# Editing a minibinder against a DUF2267 domain-containing protein

Target sequence: MAEQVMSAFESSLDKTNVILKEIESAYGWPKEQRNQSYAALRTVLHLLRDRLPVSESAEFAQQLPVLLRGIYFDGWQPENVPIKLNRDDFLYEVRQGFPYDVEGGPQRVVQVVLDTLRRHVTQGEWQDVKSSMPRDLGAMIP

Starting binder: DDDEEELELLLFAAKNIKSLLKYLKRLKNDKDWEKLFNAVKDWYDEVKELFKEYKKKNPDIDDDEIDDIEDIFDDAEDDIKEIEKLADQ

Here is the predicted structure of the unmutated complex.
Amino acid sequence: MAEQVMSAFESSLDKTNVILKEIESAYGWPKEQRNQSYAALRTVLHLLRDRLPVSESAEFAQQLPVLLRGIYFDGWQPENVPIKLNRDDFLYEVRQGFPYDVEGGPQRVVQVVLDTLRRHVTQGEWQDVKSSMPRDLGAMIP
Amino acid sequence: DDDEEELELLLFAAKNIKSLLKYLKRLKNDKDWEKLFNAVKDWYDEVKELFKEYKKKNPDIDDDEIDDIEDIFDDAEDDIKEIEKLADQ
Repeated sequence: MAEQVMSAFESSLDKTNVILKEIESAYGWPKEQRNQSYAALRTVLHLLRDRLPVSESAEFAQQLPVLLRGIYFDGWQPENVPIKLNRDDFLYEVRQGFPYDVEGGPQRVVQVVLDTLRRHVTQGEWQDVKSSMPRDLGAMIP
Repeated sequence: DDDEEELELLLFAAKNIKSLLKYLKRLKNDKDWEKLFNAVKDWYDEVKELFKEYKKKNPDIDDDEIDDIEDIFDDAEDDIKEIEKLADQ
């Protein structure tokens, strides 16, 4: 009779999986290619994190699923941020973290992931993220 | 299996919380410090709640398997108290 209520732990995993599935759907990737959606998400999160001031990273991360925050903060060097990279260097770093040959190249990977993230945070927080970016990168942020 | 993977995710989150708390102890009273500390405290509380649910799901888990994460949580609790004392000065 009782419908099983999802635990807080299962809910946090499901929220992360929703983000991954949205990236996969944008590309038409099957679920067996979860390593590609994970690499895309991790790479873009780390590059975003490293281009934000510490306070903006803290605020943005609070809107991520609890377990995804571990991925976001792993390897973070907050004494060195924001790291300044021009657009070409930024896209080069995307290729290093996401070494898959996909439609639209690294530029589209950044757009797909950022557009997915935008849907999972408040509009106010997303505007704060956008306003924290250099102008040459701001054009890539939906 | 899934239970072992879940514990690894909790441990991964706990380790990164501990790393951020070490950073915060070094930087006391800068503008960015307060926002990061509040975010890390909230994250710590949430991860502790997930660990509590994990233990309910796995009541027969050997104490040896969870010692590492419990030690990290004890260290984190001490670090949070220390940082709060510094903030009150």

All structures and binding outcomes below are computational predictions, and none has been measured.

## Contacts along the first and second helices

Round 1 tested L9Y+L10N in the binder's first helix, where L9 lay against target L67 and L10 against target F9. The variant was expected to bind far less tightly than the incumbent, the starting design. Y9 still met target L67, but N10 only grazed target V66, L67 and G70. Moving a polar amide into this hydrophobic region may have been costly, although the bulkier tyrosine could also have contributed.

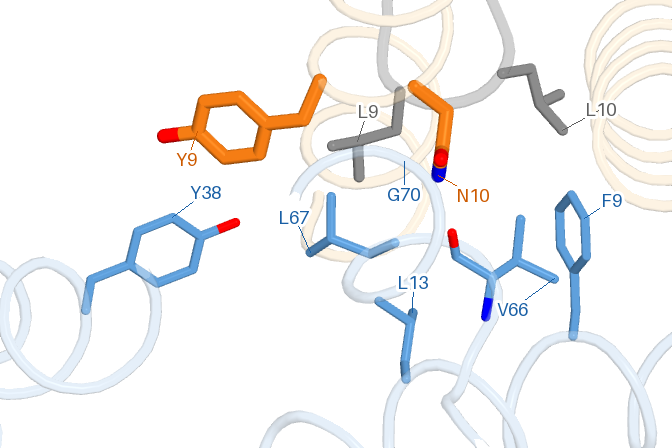
L9Y+L10N near target F9, V66, L67 and G70, with old side chains gray, new ones orange and target residues blue. These views use one predicted model apiece and draw its polar contacts as dashes; some don't hold up in repeat predictions, and the text doesn't count them.

Round 2 introduced Y23R+D88K. Binder Y23 rested on target P78 and E79, while D88, in the third helix, had no persistent contact. The predicted effect was neutral, and the incumbent stayed. R23 lay along target Q77 and P78 and formed a salt bridge to E79, but binder R26 lost its own bridge to that glutamate, suggesting an even exchange. K88 remained unengaged.

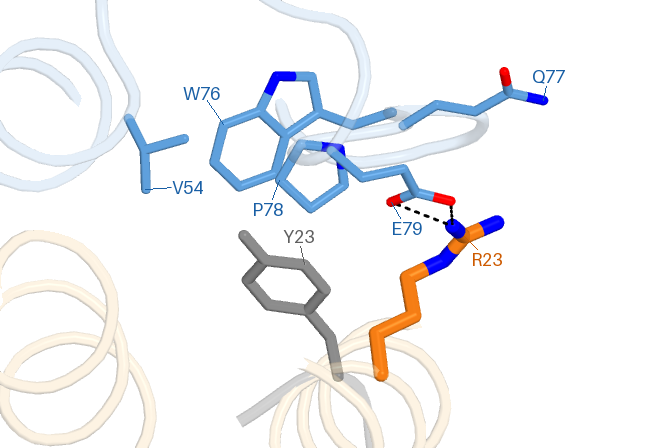
Y23R beside target Q77, P78 and E79.

Round 3 combined F12W+W43F. Binder F12 covered target G70, I71 and D74; W43, in the second helix, touched target R69, G70 and F73 and hydrogen-bonded to the V66 backbone. Modelled binding suffered, and the pair was dropped. Both new rings kept the same neighbours, but phenylalanine lacks the indole NH, and the lost hydrogen bond may explain part of the decline.

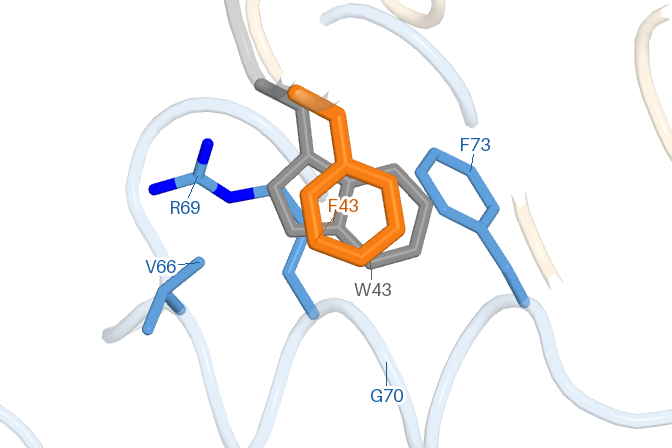
W43F among target V66, R69, G70 and F73.

## Around target G70 to W76

Round 4 made F12Q+L20A, replacing the binder's ring over target G70, I71 and D74 and its first-helix leucine against target F73 and W76. Predicted affinity fell sharply. No reliable bound arrangement emerged, plausibly because hydrophobic surface had been removed at both sites.

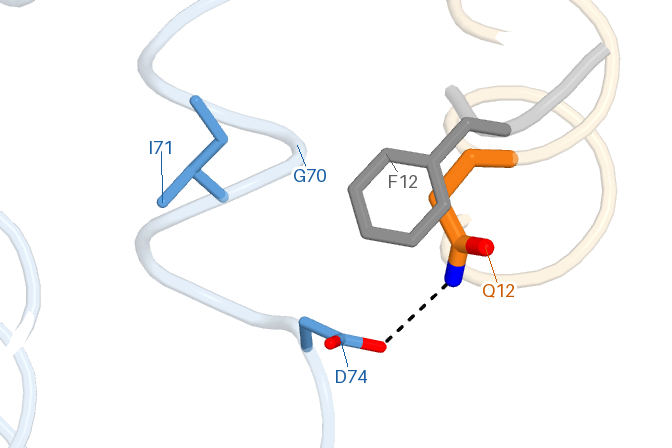
F12Q with target G70, I71 and D74.

Round 5 applied L20G+L36A. Binder L20 met target F73 and W76, and second-helix L36 met target V54, A58 and W76. The binder was expected to bind much less tightly, and the complex could not be modelled with confidence. Both edits probably stripped cover from target W76, and glycine may also have destabilized the helix.

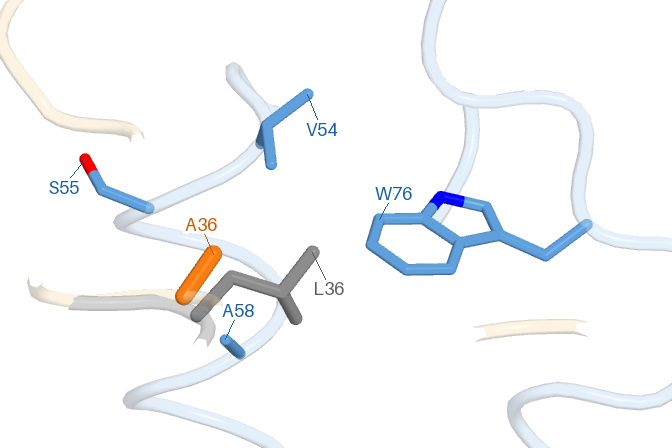
L36A near target V54, A58 and W76.

Round 6 paired L20Y+E46R. Binder L20 adjoined target F73 and W76, while second-helix E46 touched target V66 and formed a salt bridge with R69. The computed effect was a large reduction in binding, again without a dependable placement. Tyrosine may have crowded the aromatic site, or arginine may have repelled target R69. The incumbent was still the starting design.

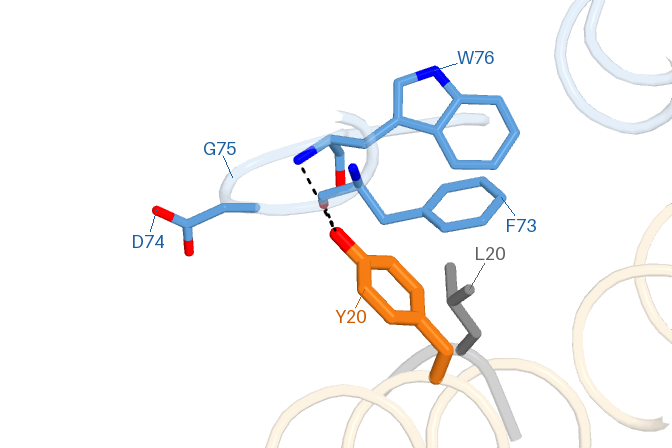
L20Y beside target F73, D74 and W76.

Round 7 tested F12E alone, at the binder position spanning target G70, I71 and D74. Predicted binding suffered, and the edit was discarded. E12 gave up the ring's packing and brought a negative charge near target D74, and both effects were probably unfavorable.

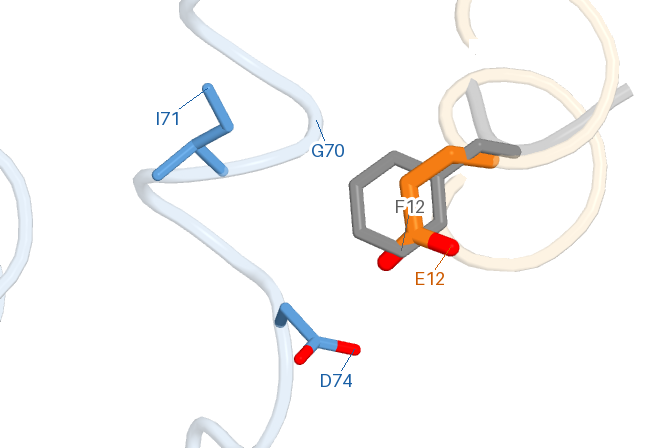
F12E near target G70, I71 and D74.

## The start of the second helix and the central contacts

Round 8 placed K31P near the start of the binder's second helix, where the lysine had no lasting target contact. Predicted affinity stayed level, so the incumbent remained. P31 was also clear of the target, and proline is often tolerated in a helix's first turn.

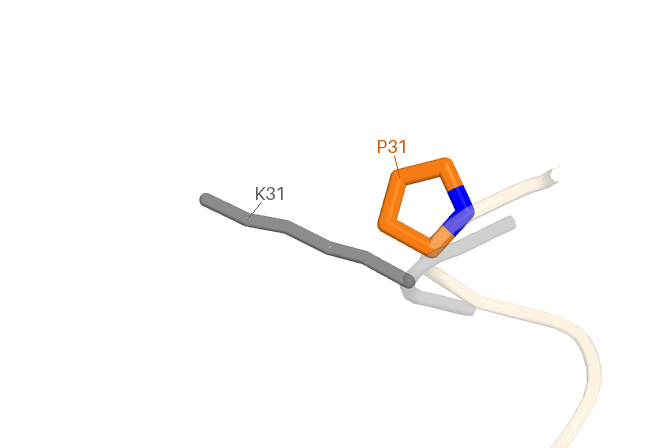
K31P, with no target residue close enough to draw.

Round 9 tested N16V+L20M in the first helix, where binder N16 touched target D74 and L20 touched target F73 and W76. The variant was expected to bind about as tightly as the incumbent and was not adopted. V16 reached target F73 as well as D74, and M20 preserved the leucine's contacts, suggesting that a flexible hydrophobic chain could fill the same space.

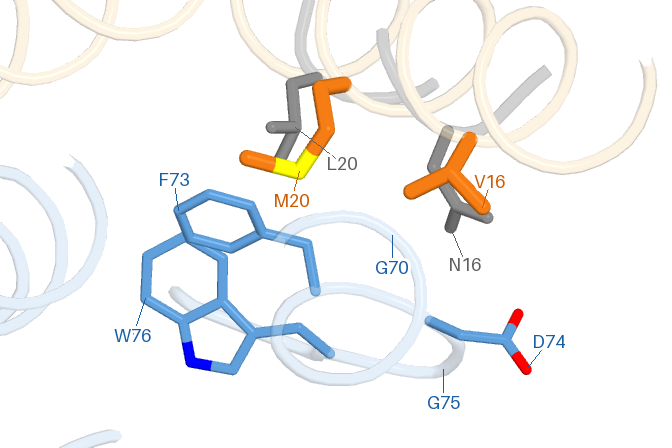
N16V+L20M alongside target F73, D74 and W76.

Round 10 introduced L9M+N16D, at binder residues contacting target L67 and D74, respectively. The modelled effect was a reduction in binding, and neither edit was kept. M9 shifted from target L67 to L13, while D16 sat near the like-charged target D74. Repulsion, as suspected for F12E, was a likely contributor, though it was not isolated.

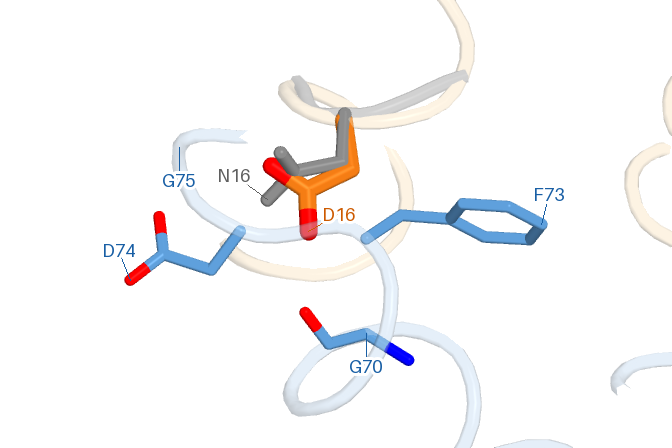
N16D near target F73 and D74.

## Target S55 to Q62

Round 11 made K35A+A39V in the second helix. Binder K35 lay against target S55 and formed a salt bridge with E59, and A39 touched target Q62. Predicted binding was essentially unaffected, leaving the incumbent in place. A35 retained only target S55, while V39 added target A58. Either the bridge mattered little or the new packing offset its loss.

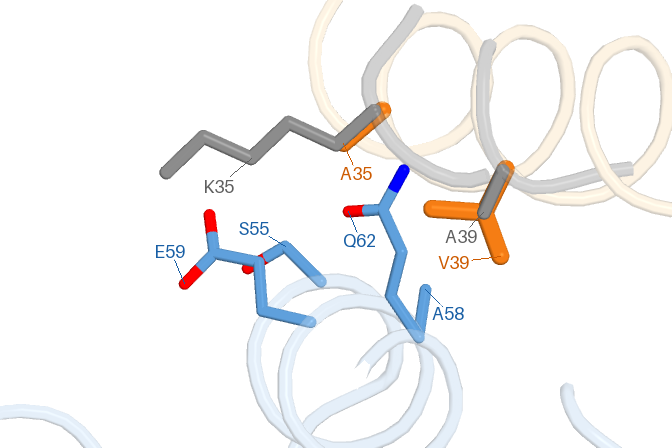
K35A+A39V facing target S55, A58, E59 and Q62.

Round 12 combined K35N+K57G, replacing the same bridging lysine and another, farther along the binder's second helix, with no stable target contact. Computed affinity stayed level, and the incumbent was retained. N35 touched only target S55, and G57 remained unengaged. With no added packing at the edited sites, the bridge to target E59 appeared dispensable.

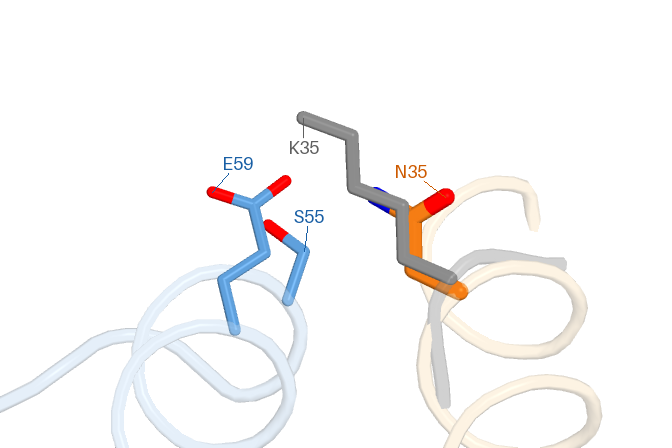
K35N beside target S55 and E59.

## Along the first helix

Round 13 tested E6Q+Y23R, where binder E6 met target F9 and Y23 met target P78 and E79. The binder was expected to bind about as tightly, and the pair was set aside. Q6 kept its contact, R23 again bridged to target E79, and binder W33 gained target V54, P78 and E79. These added contacts did not explain the unchanged outcome.

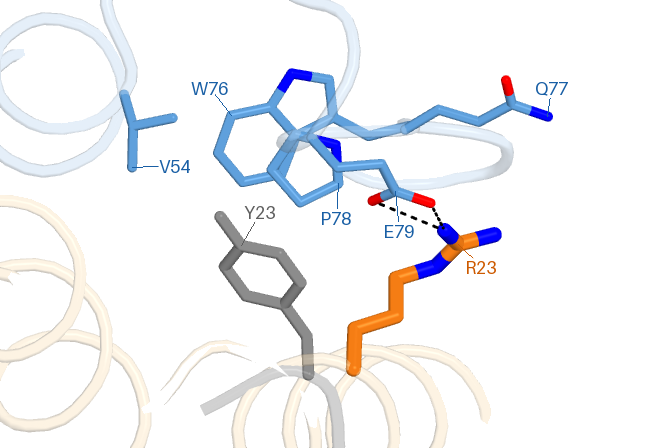
Y23R with target V54, Q77, P78 and E79.

Round 14 tested L20V alone, shortening the binder side chain against target F73 and W76. The predicted effect was neutral, and leucine was kept. V20 still reached both rings, suggesting that a medium-sized hydrophobic residue sufficed.

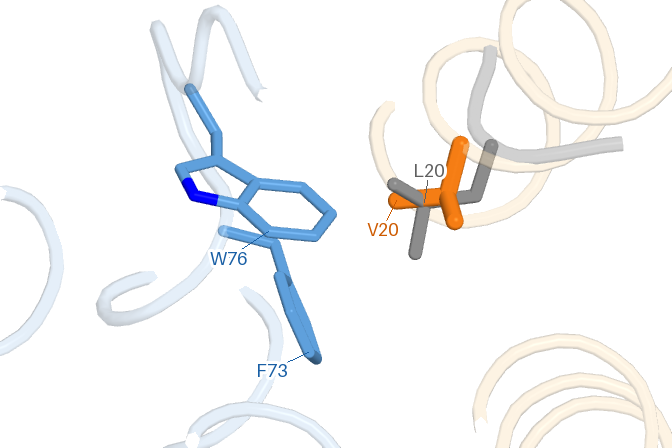
L20V next to target F73 and W76.

Round 15 made Y23W, enlarging the binder's ring over target P78 and E79. Modelled binding was unaffected, so the starting design remained the incumbent. W23 had the same partners, and binder R26 lost its bridge to target E79. The larger ring apparently found nothing further to cover.

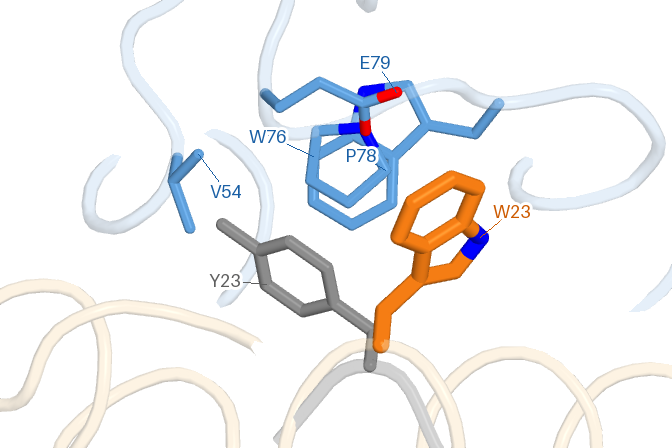
Y23W beside target P78 and E79.

Round 16 introduced A13M, at a first-helix alanine with no consistent target contact. Predicted affinity rose, and this variant became the incumbent. M13 reached target V66 and L67, probably burying hydrophobic surface that alanine was too short to cover. The gain came despite lost contacts elsewhere, including that of binder L50 with target L67.

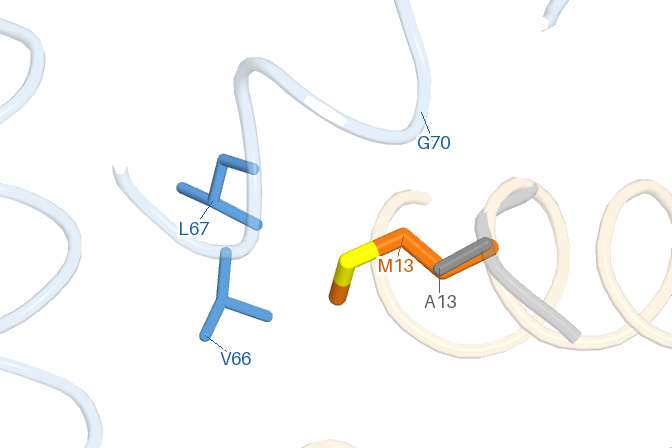
A13M near target V66, L67 and G70.

Round 17 added L10F+N16V to the A13M design. Binder L10 lay against target F9, and N16 now hydrogen-bonded to target D74. The variant was expected to bind more tightly and became the incumbent. F10 set an aromatic ring against target F9, V16 traded the hydrogen bond for packing on target F73 and D74, and binder F12 gained target L67. Broader hydrophobic contact was the likely reason, but neither edit was tested alone.

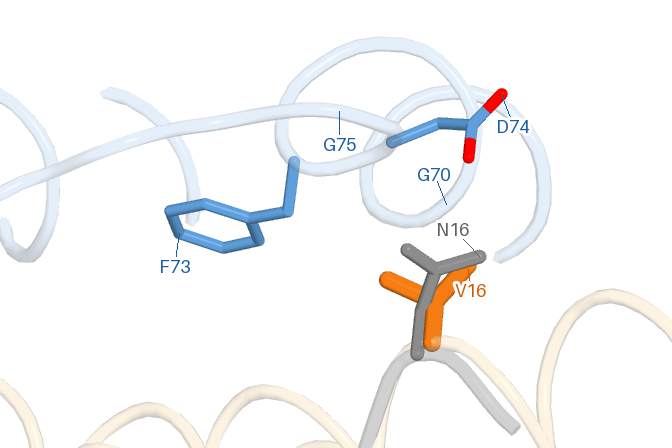
N16V alongside target G70, F73 and D74.

## The connecting loop and the target's N-terminal region

Round 18 tested D30H in the loop between the binder's first and second helices, where the aspartate had no regular target contact. The computed effect was neutral, and the edit was not kept. H30 likewise stayed off the target, which probably explained the result.

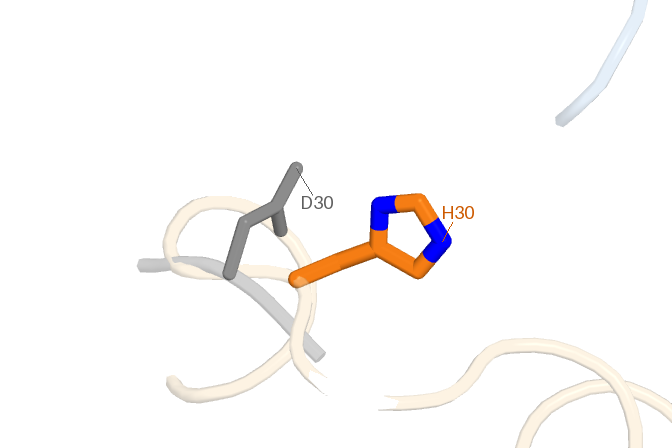
D30H, with no target residue near enough to show.

Round 19 paired M13P+K57Q. In the incumbent, binder M13 contacted target F9, V66 and L67, and K57 touched target S7. Predicted binding suffered, and the incumbent stood. Q57 moved to target M6, while P13 lost the methionine's contacts. That loss, along with proline's tendency to distort the middle of a helix, was the more plausible cause.

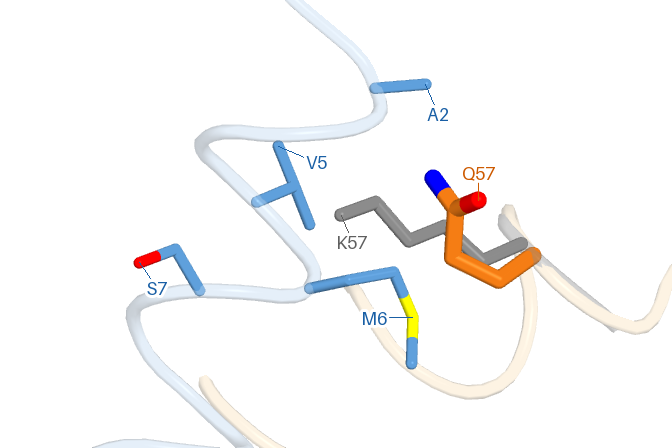
K57Q near target V5, M6 and S7.

## The resulting interface

The best design carried L10F+A13M+N16V. It had a confidently modelled interface and was predicted to bind more tightly than the starting design.

Final binder: DDDEEELELFLFMAKVIKSLLKYLKRLKNDKDWEKLFNAVKDWYDEVKELFKEYKKKNPDIDDDEIDDIEDIFDDAEDDIKEIEKLADQ

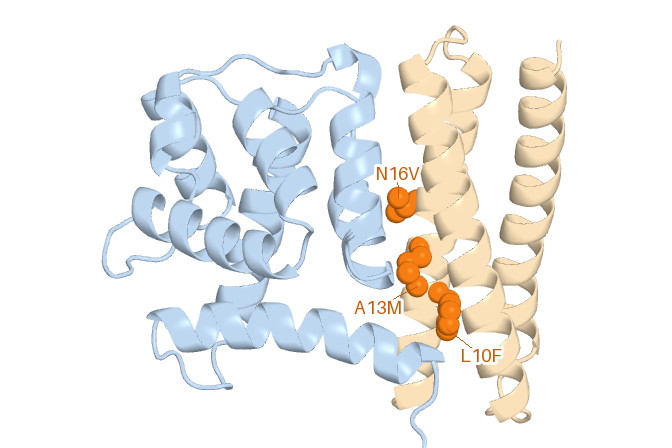
The whole final complex, with the target pale blue, the binder pale orange and side chains that differ from the start as orange spheres.

The predictions favored hydrophobic coverage of target F9, V66 and L67 by binder L9, F10 and M13, with the long side chain at 13 the only gain traced to a single edit. They also favored F12 over target G70 and I71, V16 (in combination with F10) beside target F73, and leucine, valine or methionine at binder position 20 against target F73 and W76. In the second helix, they supported keeping L36 against target W76, W43 with its hydrogen bond to the target V66 backbone, and acidic E46 opposite target R69, although each was changed only alongside another edit.

The predictions disfavored acidic residues at binder positions 12 and 16 near target D74. Variants with asparagine at 10, proline at 13, or glycine, alanine or tyrosine at 20 also fared poorly, though always as paired edits. Binder positions 23 and 35 and the noncontacting positions 30, 31 and 88 tolerated the substitutions tried, with no predicted gain.